Client: This site on a putative glutamate dehydrogenase mixes oily and aromatic side chains with charges and exposed backbone. How does a minibinder cover the greasy parts without stranding polar groups away from water?

The target is MEKLSYASESSTSPWTTYLRQIDRVAPYLGDLAYWIETLRHPKRALIVDIPVQMDDGTIRHFEGYRVQHNLSRGPGKGGVRYHPDVDLNEVMALSAWMTIKCAAVNIPYGGAKGGIRVDPFSLSEGELERLTRRYTSEIGIIIGPQKIFRHRTLVPTVK

The starting binder is KKFDSEAFRKELAEKFPDFDEKFEKYEKRLASGSGSLSDEEFARYLRLISKFFDLLIEFAEKNQ

In silico complex, binder last:
Amino acid sequence: MEKLSYASESSTSPWTTYLRQIDRVAPYLGDLAYWIETLRHPKRALIVDIPVQMDDGTIRHFEGYRVQHNLSRGPGKGGVRYHPDVDLNEVMALSAWMTIKCAAVNIPYGGAKGGIRVDPFSLSEGELERLTRRYTSEIGIIIGPQKIFRHRTLVPTVK
Amino acid sequence: KKFDSEAFRKELAEKFPDFDEKFEKYEKRLASGSGSLSDEEFARYLRLISKFFDLLIEFAEKNQ
Repeated sequence: MEKLSYASESSTSPWTTYLRQIDRVAPYLGDLAYWIETLRHPKRALIVDIPVQMDDGTIRHFEGYRVQHNLSRGPGKGGVRYHPDVDLNEVMALSAWMTIKCAAVNIPYGGAKGGIRVDPFSLSEGELERLTRRYTSEIGIIIGPQKIFRHRTLVPTVK
Repeated sequence: KKFDSEAFRKELAEKFPDFDEKFEKYEKRLASGSGSLSDEEFARYLRLISKFFDLLIEFAEKNQ
């Protein structure tokens, strides 16, 4: 099996934990086994820079992540983890776990998860809102090429 | 041969009746954009997922 260049090989990494879980479950899952094997490969894994105007007027930069597994079951579903130590491999594991949960209970969505590397308790409610909104914009622009064209040609105040 | 999601849902509800409620509470907090989990809360969320996998494996072994 070919290694992913961006995946940690650490025995304590959440992604390594996920791969061990897959090794244990795959032989028993019947017609789901093909889907489960595919989940060893994130469909999309994104790292984005998130510039945010802070309450004092300065600009801070945050690192964000979005991972989607298997899009053939429909649009990705999942939340966003705000944590100072979140990284791409944690988000990869969360996305894969969500996808398997949905498949096992026959919900028609693929799994996706996000992450923002931040201590949310260090931000005001307004700063957190702006961070979340900008993250969503950065993820949407990159995932949707047609949206990227439209966003670049439309003034943000059209709404 | 064919994974029986309906039977698995019934066994999940029987052996882990509060799983859906607990899982949905964590997911709603993560989806809200303001729903940070503490380190302890996140560890509990991961243990919830681990228990789900244990049950999935156990069920699949019995019904292969």

Consultant: Each trial mutates the binder and is compared with the template, the best design so far. All structures and binding effects here are computed, not measured.

Client: Does L56Y with E61D leave binding better or worse?

Consultant: Worse, by prediction. In the binder's third helix, Leu56 nestles against target Val25, Leu29 and Ala104, and Glu61 against target Tyr28. Tyrosine may be too bulky, or aspartate too short, but the variant has no reliable placement to inspect.

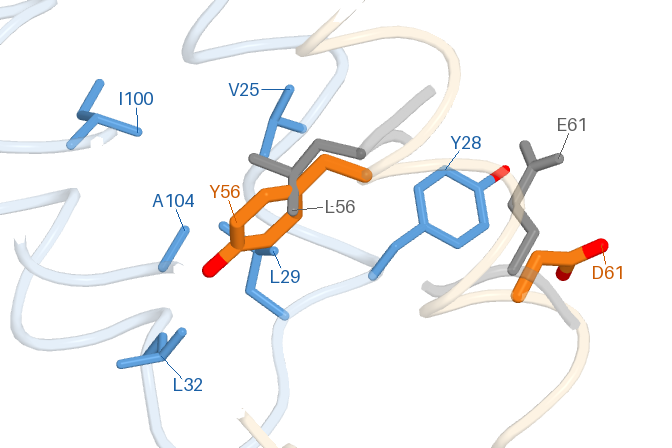
L56Y and E61D, old side chains gray and new orange, with target residues including Val25, Tyr28 and Leu29 in blue. The close-ups each come from a single predicted structure, whose polar contacts are dashed; the text counts only contacts that most of the models share.

Client: What does I49N do to the interaction?

Consultant: It tightens the predicted interaction and becomes the template. Both side chains lie against target Trp97. Binder Glu27 gains target Met98, while the binder's first three residues release target Asp31. These shifts don't clearly explain the gain.

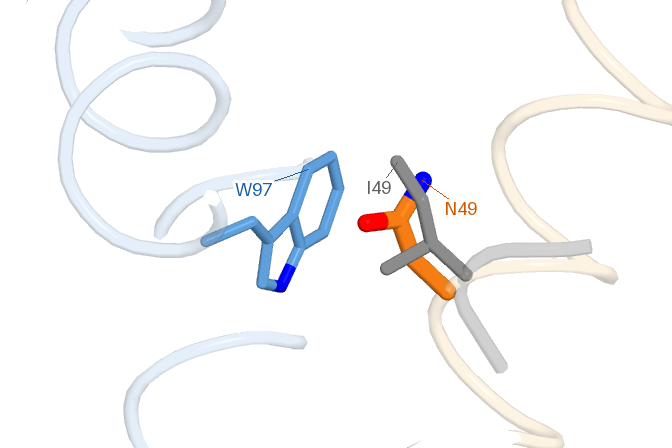
I49N beside target Trp97.

Client: F53H with I57Y: good idea or bad?

Consultant: Bad; expected binding drops. Binder Phe53 touches target Gln21, Val25, Trp97 and Ile100, and binder Ile57 meets target Arg24 and Val25. The variant's docking is uncertain, but polar histidine and broad tyrosine plausibly fit this largely oily patch less well.

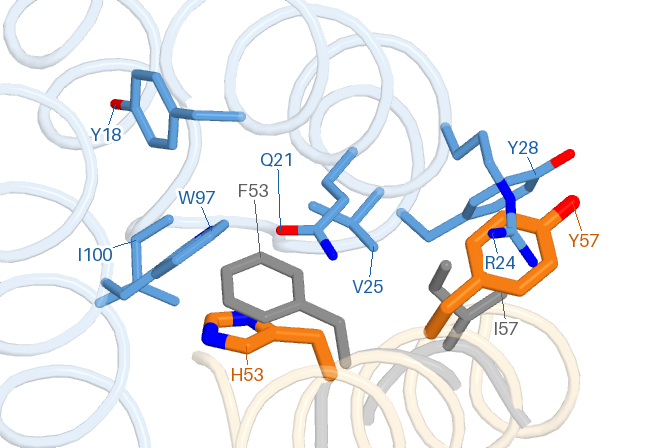
F53H and I57Y among target Gln21, Arg24, Val25, Trp97 and Ile100.

Client: Does L30M with E61K retain, exceed or fall short of the template's binding?

Consultant: It exceeds it in the prediction, and both mutations carry forward. Binder Met30 keeps leucine's backbone hydrogen bond to target Val80 but leans on target Lys113 instead of Arg81, perhaps helped by its flexibility. Binder Lys61 still rests on target Tyr28, without glutamate's hydrogen bond. Either could be responsible.

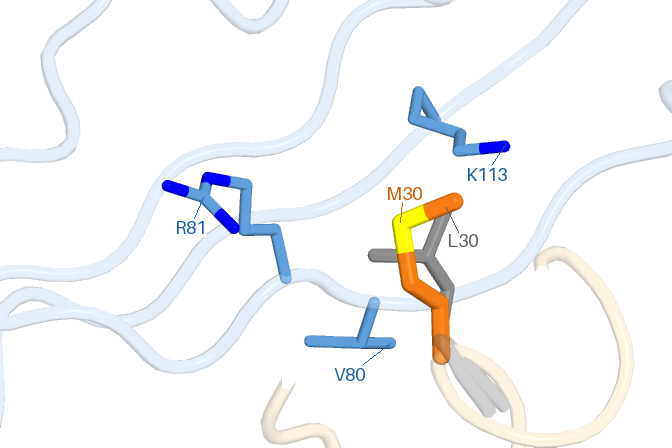
L30M with target Val80, Arg81 and Lys113.

Client: Would adopting G33K and S34F improve our binder?

Consultant: No, it's computed to be a lateral change, so the template stays. Binder Phe34 covers target Phe121 and Leu128, where serine only grazes the latter, but binder Lys33 loses glycine's backbone hydrogen bond to target Tyr82. Gain and loss may cancel.

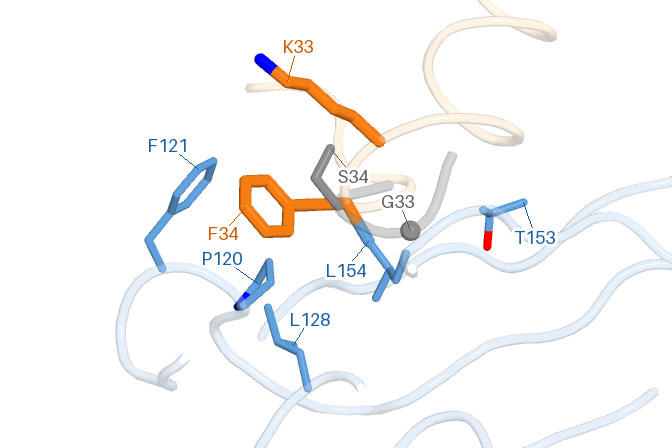
G33K and S34F near target Phe121 and Leu128, with the old binder overlaid on the new pose.

Client: Is binding better or worse with S5P?

Consultant: Neither; predicted binding is about equal, and serine stays. Binder Ser5 hydrogen-bonds to the backbone of target Ala104 and touches Val105. Proline cannot donate that bond but touches both target Val105 and Asn106, so the bond seems replaceable.

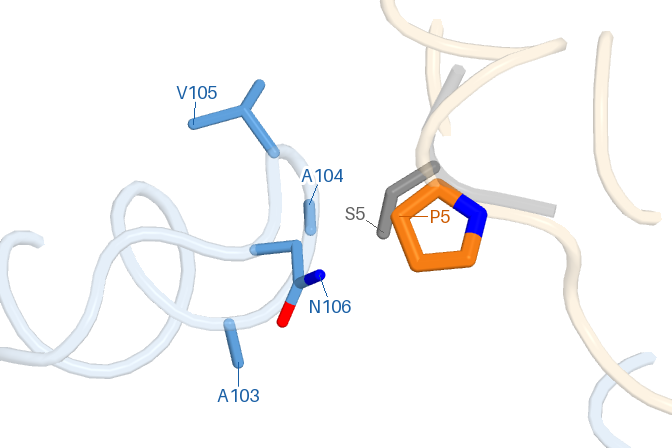
S5P beside target Ala104, Val105 and Asn106.

Client: What do Y45L and L46D do to the interaction?

Consultant: They loosen it greatly in the model. Binder Tyr45 sits on target Leu94 and binder Leu46 on target Trp97, and neither replacement holds a lasting contact. Burying charged aspartate against tryptophan is probably costly, though losing the tyrosine may matter too.

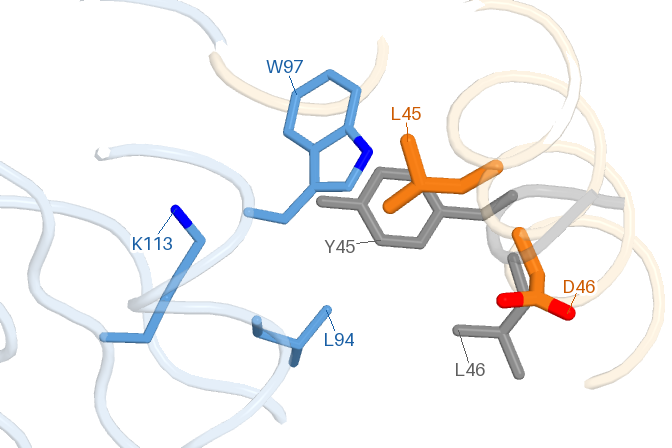
Y45L and L46D with target Leu94, Trp97 and Lys113.

Client: Is F8E with S36A a good idea?

Consultant: A bad one; predicted binding plunges, and no dependable arrangement emerges. Phe8, in the binder's first helix, covers target Ala104 and Val105, while binder Ser36 only brushes target Tyr82, Pro120 and Phe121. Putting a charge on that small hydrophobic pair is the likelier cause, though it isn't isolated.

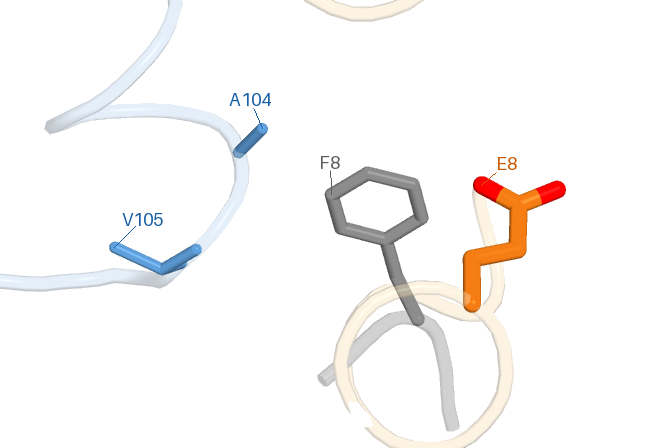
F8E near target Ala104 and Val105, with the variant overlaid on the earlier pose.

Client: How does F3Y with A60G measure up to the template?

Consultant: It exceeds the template's computed binding and replaces it. Binder Phe3 touches only target Ala104; tyrosine adds target Leu29 and Leu32 and a hydrogen bond to the Ala104 backbone, which binder Ser5 gives up. Binder Gly60 loses most of alanine's contact with target Tyr28. The tyrosine looks the more helpful, but that is inference.

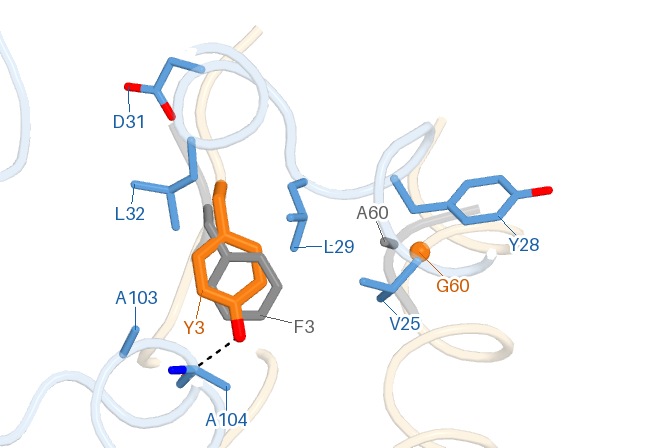
F3Y and A60G with target Tyr28, Leu29, Leu32 and Ala104.

Client: Would switching to R9K and S34G be an improvement?

Consultant: No, a sideways move by prediction, and neither is kept. Binder Lys9 stays against target Val105 without arginine's hydrogen bond to its backbone. Binder position 34 only skims the target around Tyr82 either way.

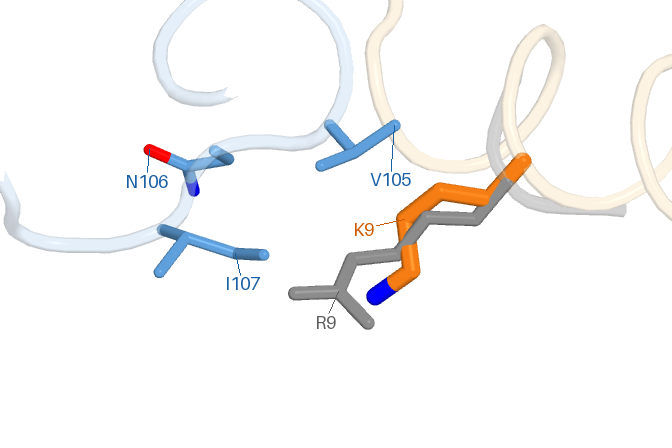
R9K beside target Val105, Asn106 and Ile107.

Client: Better or worse with L37Y and N49Q?

Consultant: Worse, as modelled. Binder Leu37 hardly reaches target Arg81, whereas tyrosine settles on target Tyr82 and Pro120. Binder Gln49 also meets target Trp97 more fully than asparagine does. Binder Gly33 loses its bond to target Tyr82, but the contacts offer no clear explanation.

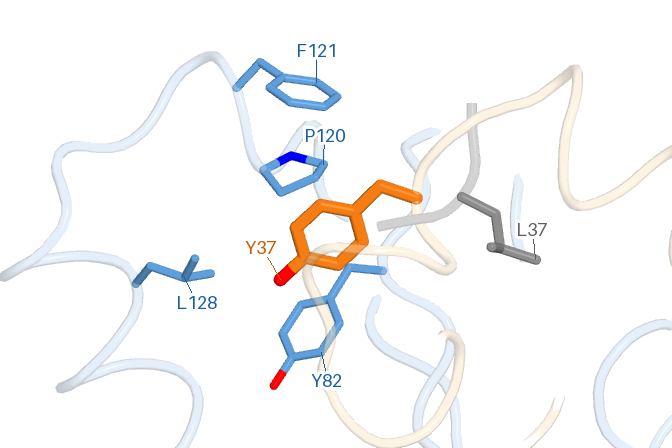
L37Y with target Tyr82, Pro120 and Phe121.

Client: How do F8A and F42G affect the interaction?

Consultant: They are predicted to loosen it severely. Binder Ala8 keeps only a trace of phenylalanine's hold on target Ala104 and Val105. Binder Gly42 abandons target Arg81, Glu90 and Leu94. Removing two rings probably leaves hollows, and glycine may also weaken the third helix.

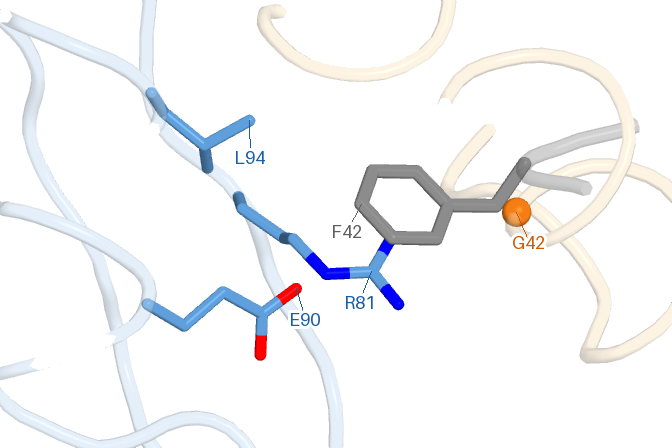
F42G facing target Arg81, Glu90 and Leu94.

Client: S34G with K61E: good or bad?

Consultant: Neither, really. Expected binding holds steady, and the template stands. The backbone hydrogen bond to target Tyr82 passes from binder Gly33 to Gly34. Binder position 61 lies on target Tyr28 with either charge, suggesting the sign matters little there.

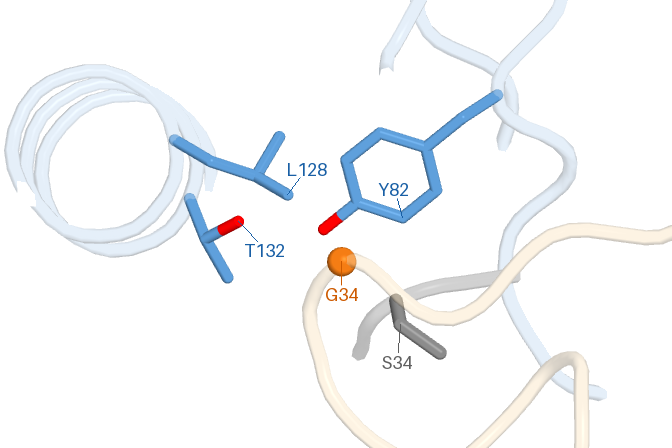
S34G near target Tyr82, Leu128 and Thr132.

Client: Does R9E with N49I match, beat or trail the template?

Consultant: It trails in predicted binding. Binder Glu9 touches target Val105 without arginine's hydrogen bond, and binder Ile49 presses more closely on target Trp97. Lysine at binder position 9 also lacks that bond without evident harm, so I suspect the negative charge or the return of isoleucine.

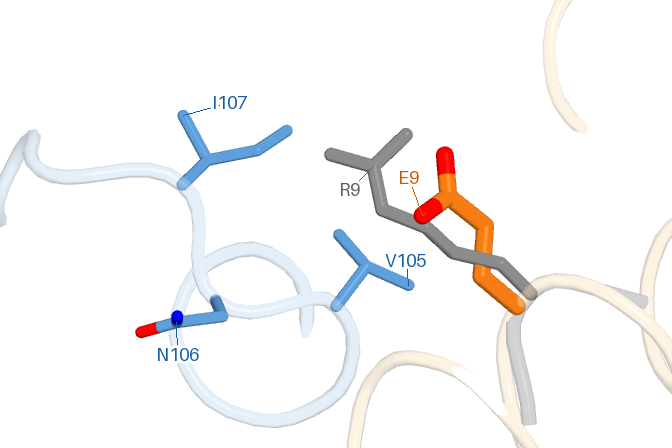
R9E alongside target Val105, Asn106 and Ile107.

Client: Would G35M with K61I improve things?

Consultant: No, it's a large predicted setback, with no trustworthy bound structure. Binder Gly35 lightly contacts target Val80 and Tyr82, and binder Lys61 rests on target Tyr28. The loop may need glycine's small size or backbone freedom, although isoleucine could share the blame.

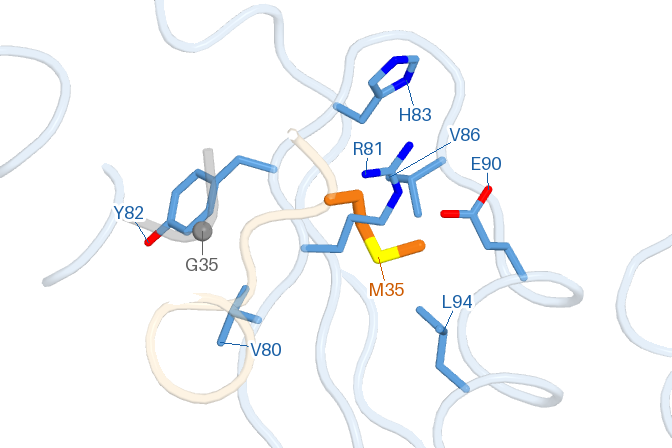
G35M near target Val80 and Tyr82, with the variant overlaid on the earlier pose.

Client: Does Y3N bind better or worse?

Consultant: Far worse, by prediction. Binder Tyr3 lies against target Leu29, Leu32 and Ala104 and bonds to the Ala104 backbone; asparagine sustains none of this. It can form hydrogen bonds, but presumably lacks the ring's reach and oily surface.

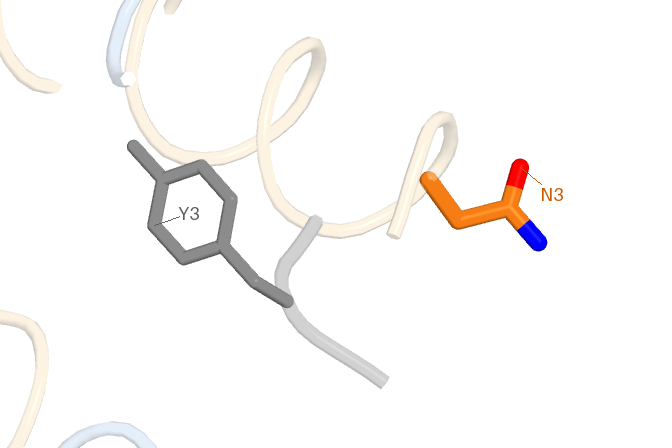
Y3N, with the old binder overlaid on the new pose.

Client: What happens to the interaction with S36V and S50H?

Consultant: It tightens in the model, and both join the template. Each serine makes only glancing contact. Binder Val36 now fits against target Tyr82, Pro120 and Phe121, ringed residues suited to a nonpolar partner. Binder His50 hydrogen-bonds to target Gln21 and leans on Trp97. Either or both may help.

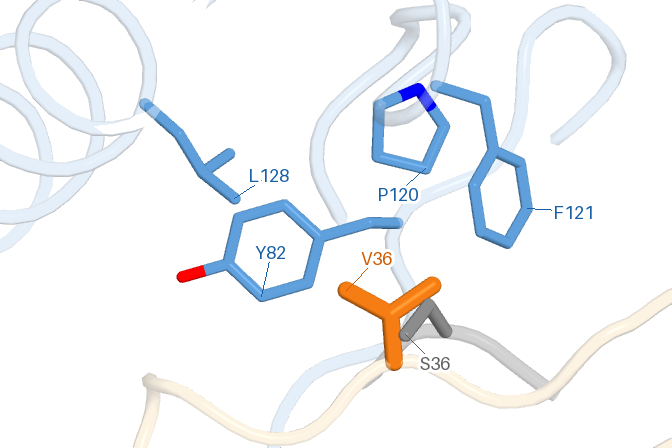
S36V among target Tyr82, Pro120 and Phe121.

Client: Y3V with S5D: good idea or bad?

Consultant: Bad; computed binding falls sharply. Binder Val3 merely grazes target Leu29 and Leu32, losing tyrosine's packing and its bond to target Ala104. Binder Asp5 meets target Asn106 more firmly than serine does. Given Y3N, the missing tyrosine probably dominates.

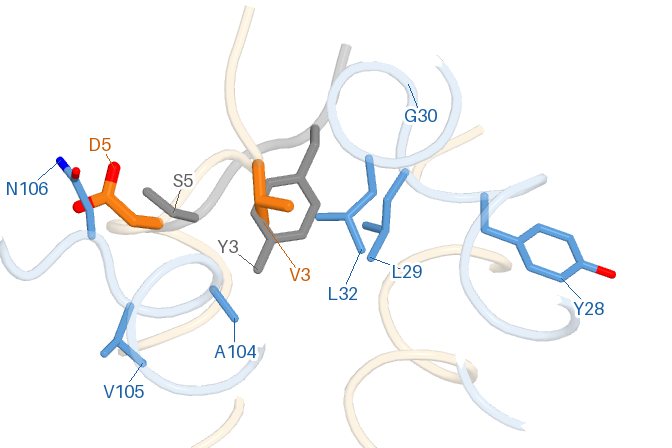
Y3V and S5D with target Leu29, Leu32, Ala104 and Asn106.

Client: Which design comes out best?

Consultant: The one carrying F3Y, L30M, S36V, I49N, S50H, A60G and E61K. It is predicted to bind far better than the start, with a confidently modelled interface.

Its sequence is KKYDSEAFRKELAEKFPDFDEKFEKYEKRMASGSGVLSDEEFARYLRLNHKFFDLLIEFGKKNQ

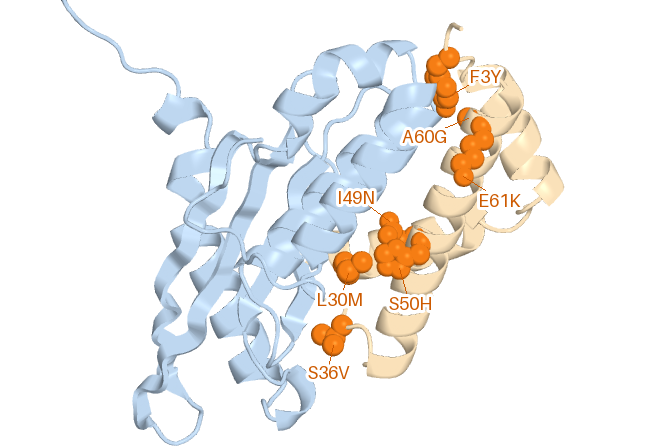
The whole final complex, target pale blue and binder pale orange, with side chains changed from the start as orange spheres.

Client: So what does this target want?

Consultant: The predictions favor rings and oily side chains over its hydrophobic patches. The clearest case is binder Tyr3, which covers target Leu29 and Ala104 while bonding to backbone. Paired mutations also support binder Phe8 on target Val105, binder Phe42 on target Leu94, binder Leu46 and Phe53 on target Trp97, and binder Leu56 and Ile57 on target Val25.

Beside target Trp97, they favor polar partners: binder Asn49 and His50, which in the final model hydrogen-bond to target Lys101 and Gln21 respectively. Along the target strand holding Val80 and Tyr82, the favored design uses backbone hydrogen bonds, with nonpolar binder Met30 and Val36 and, tentatively, a glycine at binder position 35. Binder positions 5 and 34 look more tolerant, and 61 appears to take lysine or glutamate.

They disfavor shrinking the aromatic anchors, putting acidic groups on oily patches, and adding bulk merely to make more contact.